Interviewer: The starting design is a nanobody against an NAD(P)H-binding protein from Limosilactobacillus ingluviei, possibly just one domain of it.

Target: MSKKMVILGAAGQIARQLTVRLLAETDLNLVLYGRHVSQRLARWAANDRVTLVDGDFQDQARLQAALVGTDWSI

Starting binder: QVQLQESGGGLVQAGGSLRLSCAASGITSSIHTTAWYRQTPGKQRERIAIIFISGRKNYVDSVKGRFTISRDDAKNTMYLQMNSLIPEDTAVYYCNLLQVDGDDMDEFWGRGTQVTVSS

Modelled complex:
Amino acid sequence: MSKKMVILGAAGQIARQLTVRLLAETDLNLVLYGRHVSQRLARWAANDRVTLVDGDFQDQARLQAALVGTDWSI
Amino acid sequence: QVQLQESGGGLVQAGGSLRLSCAASGITSSIHTTAWYRQTPGKQRERIAIIFISGRKNYVDSVKGRFTISRDDAKNTMYLQMNSLIPEDTAVYYCNLLQVDGDDMDEFWGRGTQVTVSS
């Protein structure tokens, strides 16, 4: 089951805790969206279930693009 | 530092069976997944079976019903039972472990073991 989920504010501590738990418990592919996440979470970029997307919540075009094909977001 | 070592690969005739083992050392967290990947020359590595931390298992369609992943936590060893082998199963098989600690994770790979299925 190759479902996709977007996690907003992904570099925050709570979001990181959720992310590692989801990777350990599910087959989800994760889009980790937030300000400077490609820099702050760089060591996770090698995991093939993780996609890092830099953006903020006021950038509606970028947020909408990250949600395309997403089954869930939080 | 987690280290993973595969064993049990080799040459087998089509229709036959093999059991792969992966011995792990240095595990520091009870929260980890274990998985088997395989790779044929010129292709990307493919995850074929996983045990999630809950113990739930998942498989890709091409091996469902033929392969079984299992884990013996007392021995820090995981297994892949491969039945009804076909030449398309020929590949290098790697074990993989994702160790989770709080808000961080680390991923580890074995060196691989060759499985060759002849007609």
């Amino acid at each position: 089951m190759s479902k996709k989920m977007v996690i907003l504010g992904a570099a925050g501590q709570i979001a990181r805790q959720l992310t590692v738990r989801l990777l350990a418990e599910t087959d989800l592919n994760l889009v980790l969206y937030g300000r400077h996440v490609s820099q702050r979470l760089a060591r996770w970029a090698a995991n093939d279930r993780v996609t890092l997307v830099d953006g903020d919540f006021q950038d509606q075009a970028r947020l909408q693009a990250a949600l395309v094909g997403t089954d869930w977001s939080i | 530092q987690v280290q993973l070592q595969e064993s049990g690969g080799g040459l087998v005739q089509a229709g036959g069976s093999l059991r792969l083992s992966c011995a792990a050392s240095g595990i520091t967290s009870s929260i980890h997944t274990t998985a088997w990947y395989r790779q044929t020359p010129g292709k990307q590595r493919e995850r074929i079976a996983i045990i999630f931390i809950s113990g739930r298992k998942n498989y890709v369609d091409s091996v469902k019903g033929r392969f079984t992943i299992s884990r013996d936590d007392a021995k820090n060893t995981m297994y892949l039972q491969m039945n009804s082998l076909i030449p398309e199963d020929t590949a290098v098989y790697y074990c993989n472990l994702l160790q989770v600690d709080g808000d961080d994770m680390d991923e580890f790979w074995g060196r691989g073991t060759q499985v060759t299925v002849s007609s």

How does it sit?

Designer: The structures and binding effects are all computed, not measured. Numbering is sequential along each chain, with no antibody scheme.

The binder's CDR2 lies against target A24 through D27. In CDR3, L98, V100 and M105 cover a hydrophobic patch formed by target V20, L23 and W44. Nearby, binder D103 forms a salt bridge with target R16, and binder D104 and D106 pair with target R43.

Interviewer: How does L98E rank against the starting design?

Designer: Far below it in predicted binding. Binder L98 rests on target L23, and glutamate probably puts a charge where it is costly to bury. The mutant has no reliable pose, so the start remains the incumbent.

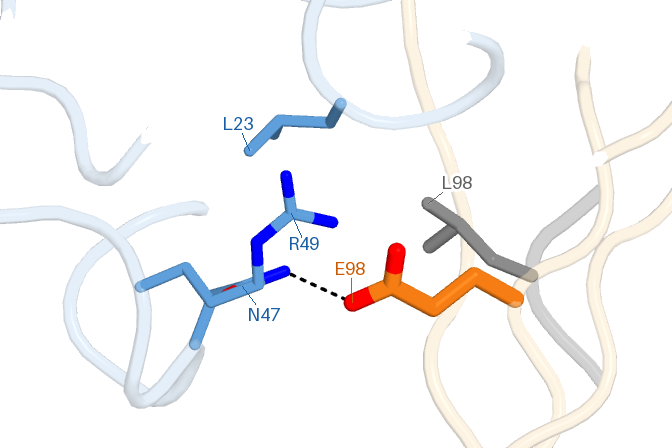
L98E near target L23, N47 and R49, with the old side chain gray, the new one orange and target residues blue. These views use one predicted model apiece and draw its polar contacts as dashes; the description keeps to bonds found in a majority of the models.

Interviewer: With F52L/V100L, does the binder become more or less sticky?

Designer: Stickier, by prediction, and this becomes the incumbent. Binder L52 keeps target E25 and T26 but releases D27, while the longer binder L100 reaches target A24 as well as V20. Binder R47 trades its salt bridge with target D27 for a hydrogen bond to target S2, and binder Y37 engages target D48. Better hydrophobic fit may help, but neither replacement can take sole credit.

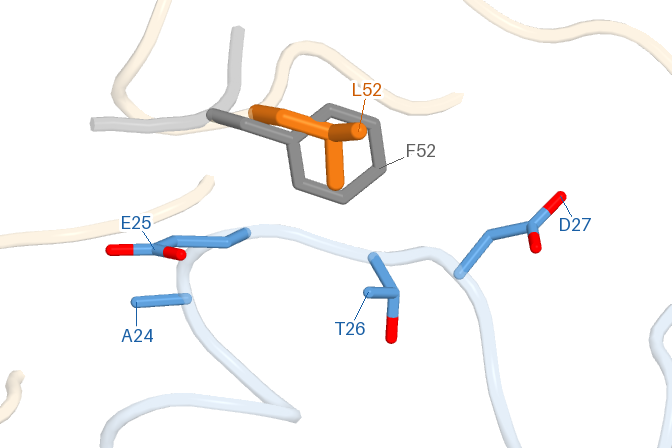
F52L beside target A24, E25, T26 and D27.

Interviewer: Would L98M/D106A loosen or tighten the grip?

Designer: It is expected to loosen it greatly. The mutant alters the leucine against target L23 and removes a charge paired with target R43. With no dependable pose, either could be responsible.

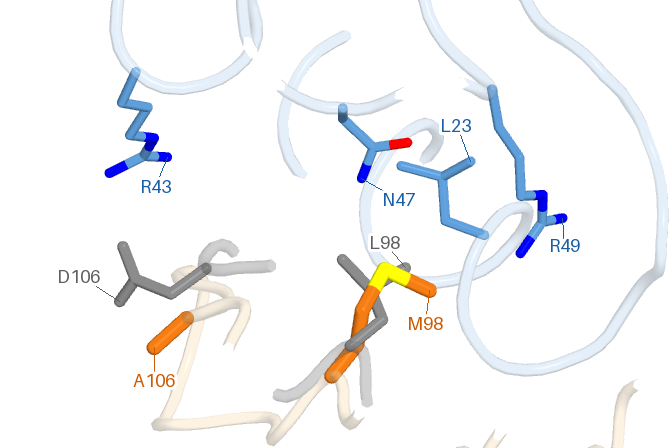
L98M/D106A near target L23, R43, N47 and R49.

Interviewer: What is the effect of L98I/M105R?

Designer: Strongly negative for predicted binding. Binder L98 and M105 both touch target L23, and M105 also meets target W44 and N47. Different branching or a new charge could disrupt that patch, but the mutant's placement is uncertain.

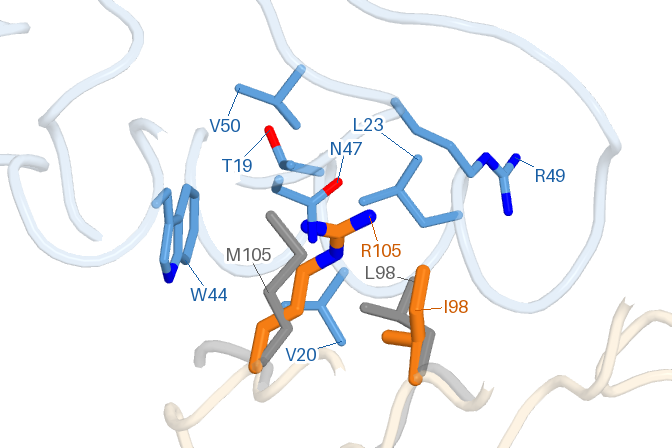
L98I/M105R laid onto the earlier pose, near target V20, L23, W44 and N47.

Interviewer: Does I50D/D104K hurt or help?

Designer: It hurts predicted binding badly, leaving no trustworthy pose. Binder D104 pairs with target R43 and hydrogen-bonds to target W44, so lysine probably turns attraction into repulsion. Binder I50 only grazes target D27 and R49, but its replacement may contribute.

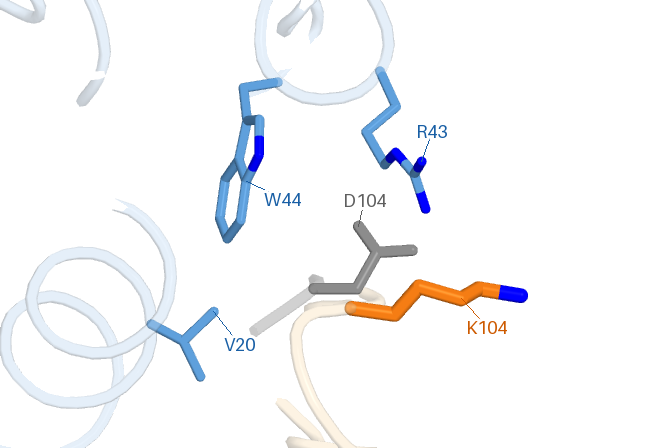
D104K near target V20, R43 and W44.

Interviewer: Does M105F give the target a stronger or weaker partner?

Designer: A roughly equivalent one, as modelled, so the incumbent stays. Phenylalanine keeps methionine's contacts with target L23, W44 and N47 and its backbone hydrogen bond to target R43, suggesting room for a ring. Binder E107 gains a hydrogen bond to target N47, while binder L98 loses target L23.

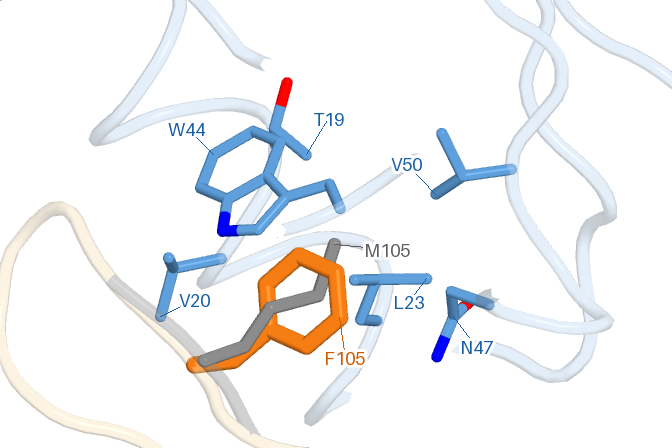
M105F near target V20, L23, W44 and N47.

Interviewer: Where does L52K/E107T rank against the incumbent?

Designer: Far below it, by prediction. Binder L52 lies against target E25 and T26, while binder E107 touches target N47 and hydrogen-bonds to the backbone of target D48. Lysine might seem suited to the acidic surroundings of position 52, but there is no clear pose to explain the result.

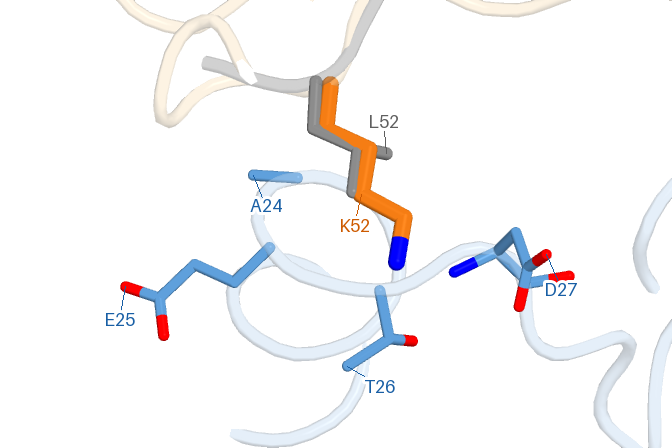
L52K laid onto the earlier pose, beside target A24 through D27.

Interviewer: Does L52Y make the binder more or less sticky?

Designer: Much less sticky, as computed. Tyrosine may be too bulky for leucine's place against target E25 and T26, although no reliable structure confirms that.

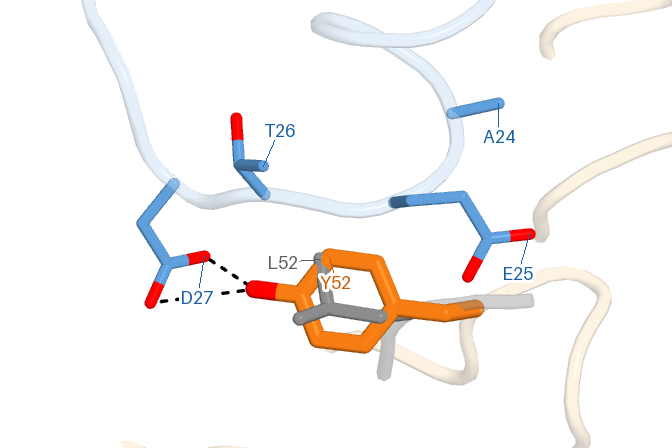
L52Y beside target A24 through D27.

Interviewer: How would D104L affect the grip?

Designer: It is predicted to weaken it sharply, with no settled pose. Leucine's side chain can supply neither the salt bridge to target R43 nor the hydrogen bond to target W44. This lone replacement suggests that those polar contacts matter.

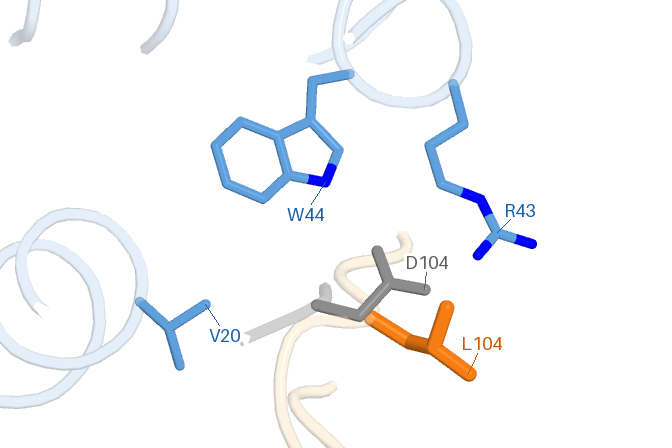
D104L near target V20, R43 and W44.

Interviewer: Briefly, what is the effect of L52V/L98K?

Designer: Very negative, in the prediction. Valine shortens the side chain facing target E25 and T26, and lysine brings charge toward hydrophobic target L23. Either could explain why the mutant cannot be placed reliably.

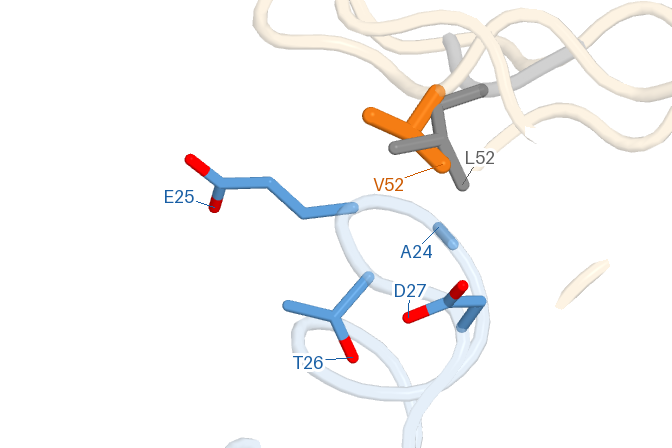
L52V beside target A24 through D27.

Interviewer: Say whether I50K/E107Y hurts or helps.

Designer: It hurts computed binding severely. Lysine adds charge near target D27 and R49, and tyrosine adds bulk by target N47 and D48. Without a credible pose, the cause stays open.

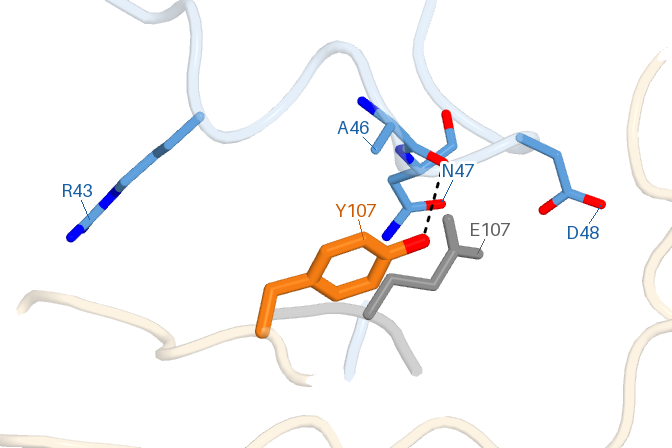
E107Y near target R43, A46, N47 and D48.

Interviewer: Is L52F/E107Y a stronger or weaker partner?

Designer: A far weaker one, by prediction. Binder F52 regains target D27, and binder Y107 hydrogen-bonds to target N47 and D48. Binder R47 recovers its salt bridge with target D27 but loses hydrogen bonds to target S2, N29 and the D27 backbone. That loss may outweigh the gains.

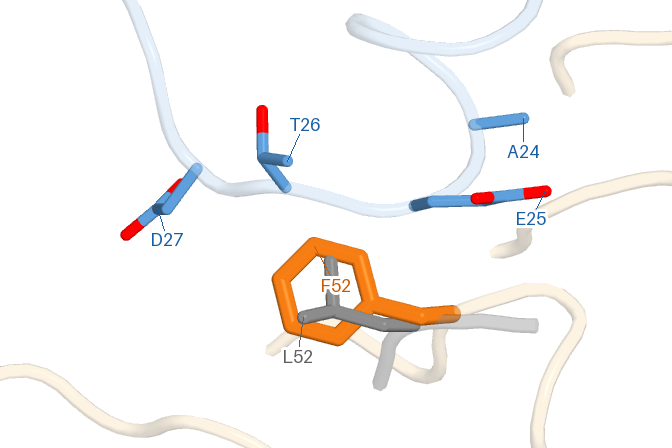
L52F beside target A24 through D27.

Interviewer: How does E107T alone rank?

Designer: Above the incumbent in predicted binding, so it is carried forward. Threonine touches target A46 and N47, giving up the hydrogen bond to the backbone of target D48. Binder Y37 also loses its hydrogen bond to target D48, but binder R45 now forms a salt bridge there, and binder W109 bonds to the backbone of target A46. A small neutral residue probably suits this acidic neighborhood. The result also points to L52K as the problem in L52K/E107T.

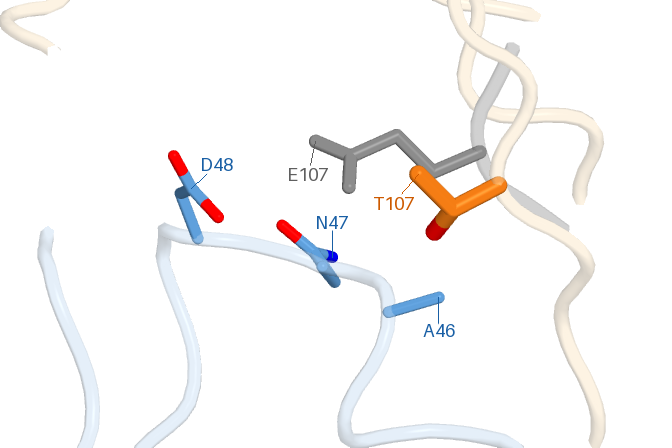
E107T beside target A46, N47 and D48.

Interviewer: Is the binder more or less sticky with L52F/D103S?

Designer: Far less sticky, as modelled. Binder L52 touches only target T26, whereas phenylalanine spans target A24 through D27. Serine stays against target R16 and Q17 but loses aspartate's salt bridge. The missing charge, the ring or both may be responsible.

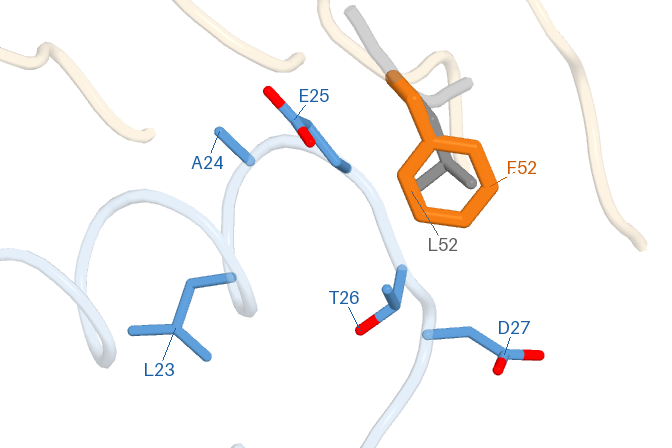
L52F beside target L23 through D27.

Interviewer: Would I53V/M105Q loosen or tighten the grip?

Designer: It is predicted to tighten it, making this the incumbent. Valine releases target E25 but keeps the backbone hydrogen bond with target A24. Glutamine keeps methionine's contacts with target R43 and W44 and adds a hydrogen bond to target N47. It leaves target L23, which binder L100 now covers. Glutamine plausibly suits the patch's polar edge, though the replacements' effects cannot be separated.

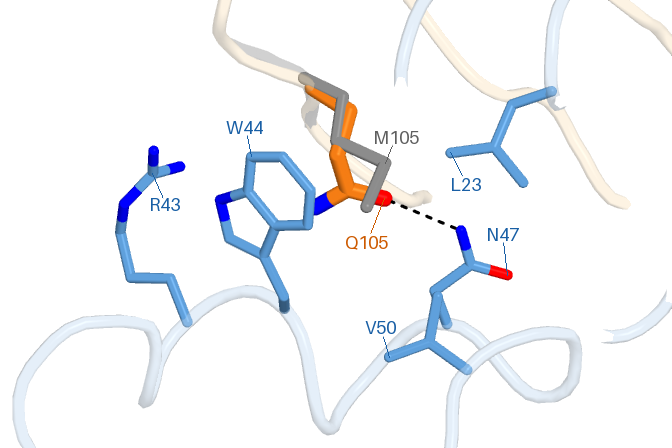
M105Q near target L23, R43, W44 and N47.

Interviewer: What is the effect of T33M/T107H?

Designer: Strongly negative, as computed. Binder T33 just brushes target L23 and A24, and binder T107 sits against target A46 and N47. Larger side chains may crowd either site, but the pose is too uncertain to tell.

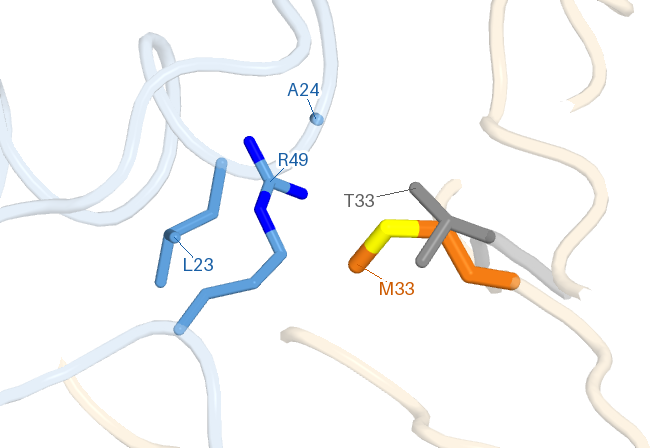
T33M near target L23, A24 and R49.

Interviewer: Does I50E/D103V hurt or help?

Designer: It hurts predicted binding greatly. Glutamate turns a glancing contact with target R49 into a salt bridge, but valine loses the hold on target R16 and Q17. The binder shifts, and its R45 no longer pairs with target D48. The new bridge apparently cannot compensate.

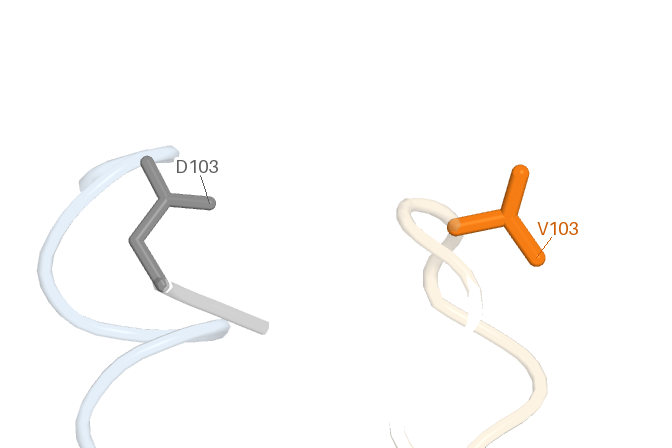
D103V, with the earlier binder laid onto the mutant's pose and no target residue close enough to draw.

Interviewer: Does N58R make a stronger or weaker partner?

Designer: About an equal one, by prediction, so N58 stays. Arginine still touches target D27 but loses asparagine's hydrogen bond and forms no salt bridge. Neighboring opposite charges do not guarantee a gain.

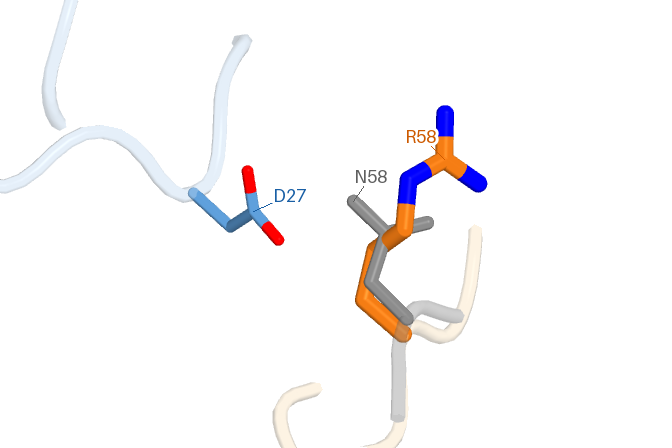
N58R beside target D27.

Interviewer: How does D103G/D104Y rank against the incumbent?

Designer: Far below it in modelled binding. These positions lose their salt bridges to target R16 and R43 and the hydrogen bond to target W44, and the new residues only skim the surface. Binder L100, Q105 and W109 also lose contacts, suggesting that the aspartates help seat the whole loop.

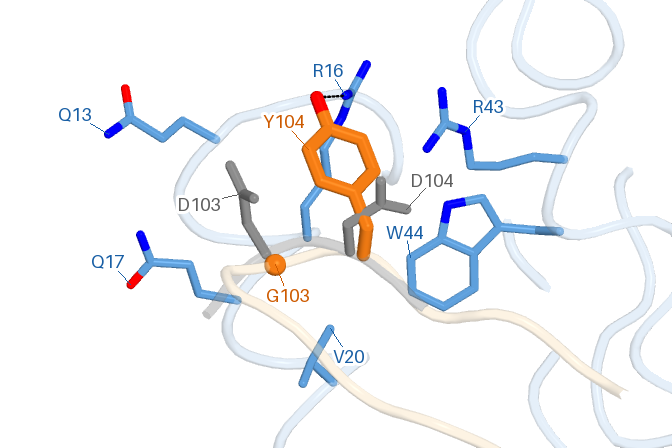
D103G/D104Y near target R16, Q17, V20, R43 and W44.

Interviewer: Which design is best overall?

Designer: The one carrying F52L/I53V/V100L/M105Q/E107T. It is predicted to bind far better than the start, and its interface is modelled with confidence.

Final binder: QVQLQESGGGLVQAGGSLRLSCAASGITSSIHTTAWYRQTPGKQRERIAIILVSGRKNYVDSVKGRFTISRDDAKNTMYLQMNSLIPEDTAVYYCNLLQLDGDDQDTFWGRGTQVTVSS

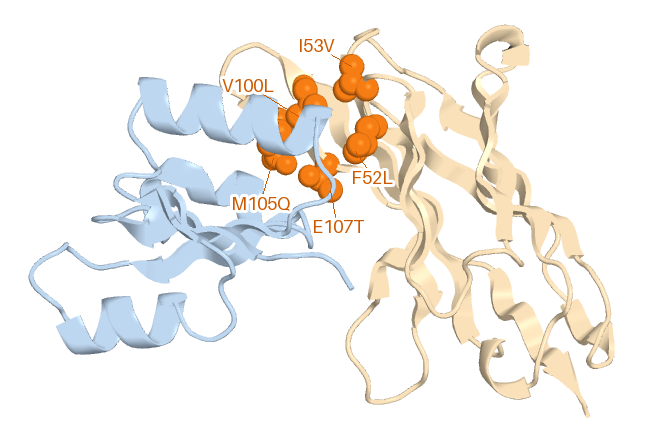
The final complex, with the target pale blue, the binder pale orange and side chains that differ from the start as orange spheres.

Interviewer: What does this target want from a binder?

Designer: The predictions favor a hydrophobic center with charged edges. Binder L98 and L100 cover target V20, L23 and A24, while binder D103, D104 and D106 pair with target R16 and R43. Of these aspartates, only D104 is shown to matter on its own. Binder position 105 accepts methionine, phenylalanine or, alongside V53, glutamine against target W44.

They also favor moderate size in CDR2, with L52 on target T26 and V53 backbone-bonded to target A24, and a small neutral T107 by target A46 and N47. The framework participates too, with R45 pairing with target D48 and R47 hydrogen-bonding around target D27.

They argue against glutamate at binder position 98, tyrosine or lysine at 52, and losing the aspartate at 104. Charge at 50, arginine at 105, rings at 107 and other replacements at 98 or 103 also look risky, though that evidence comes only from paired replacements.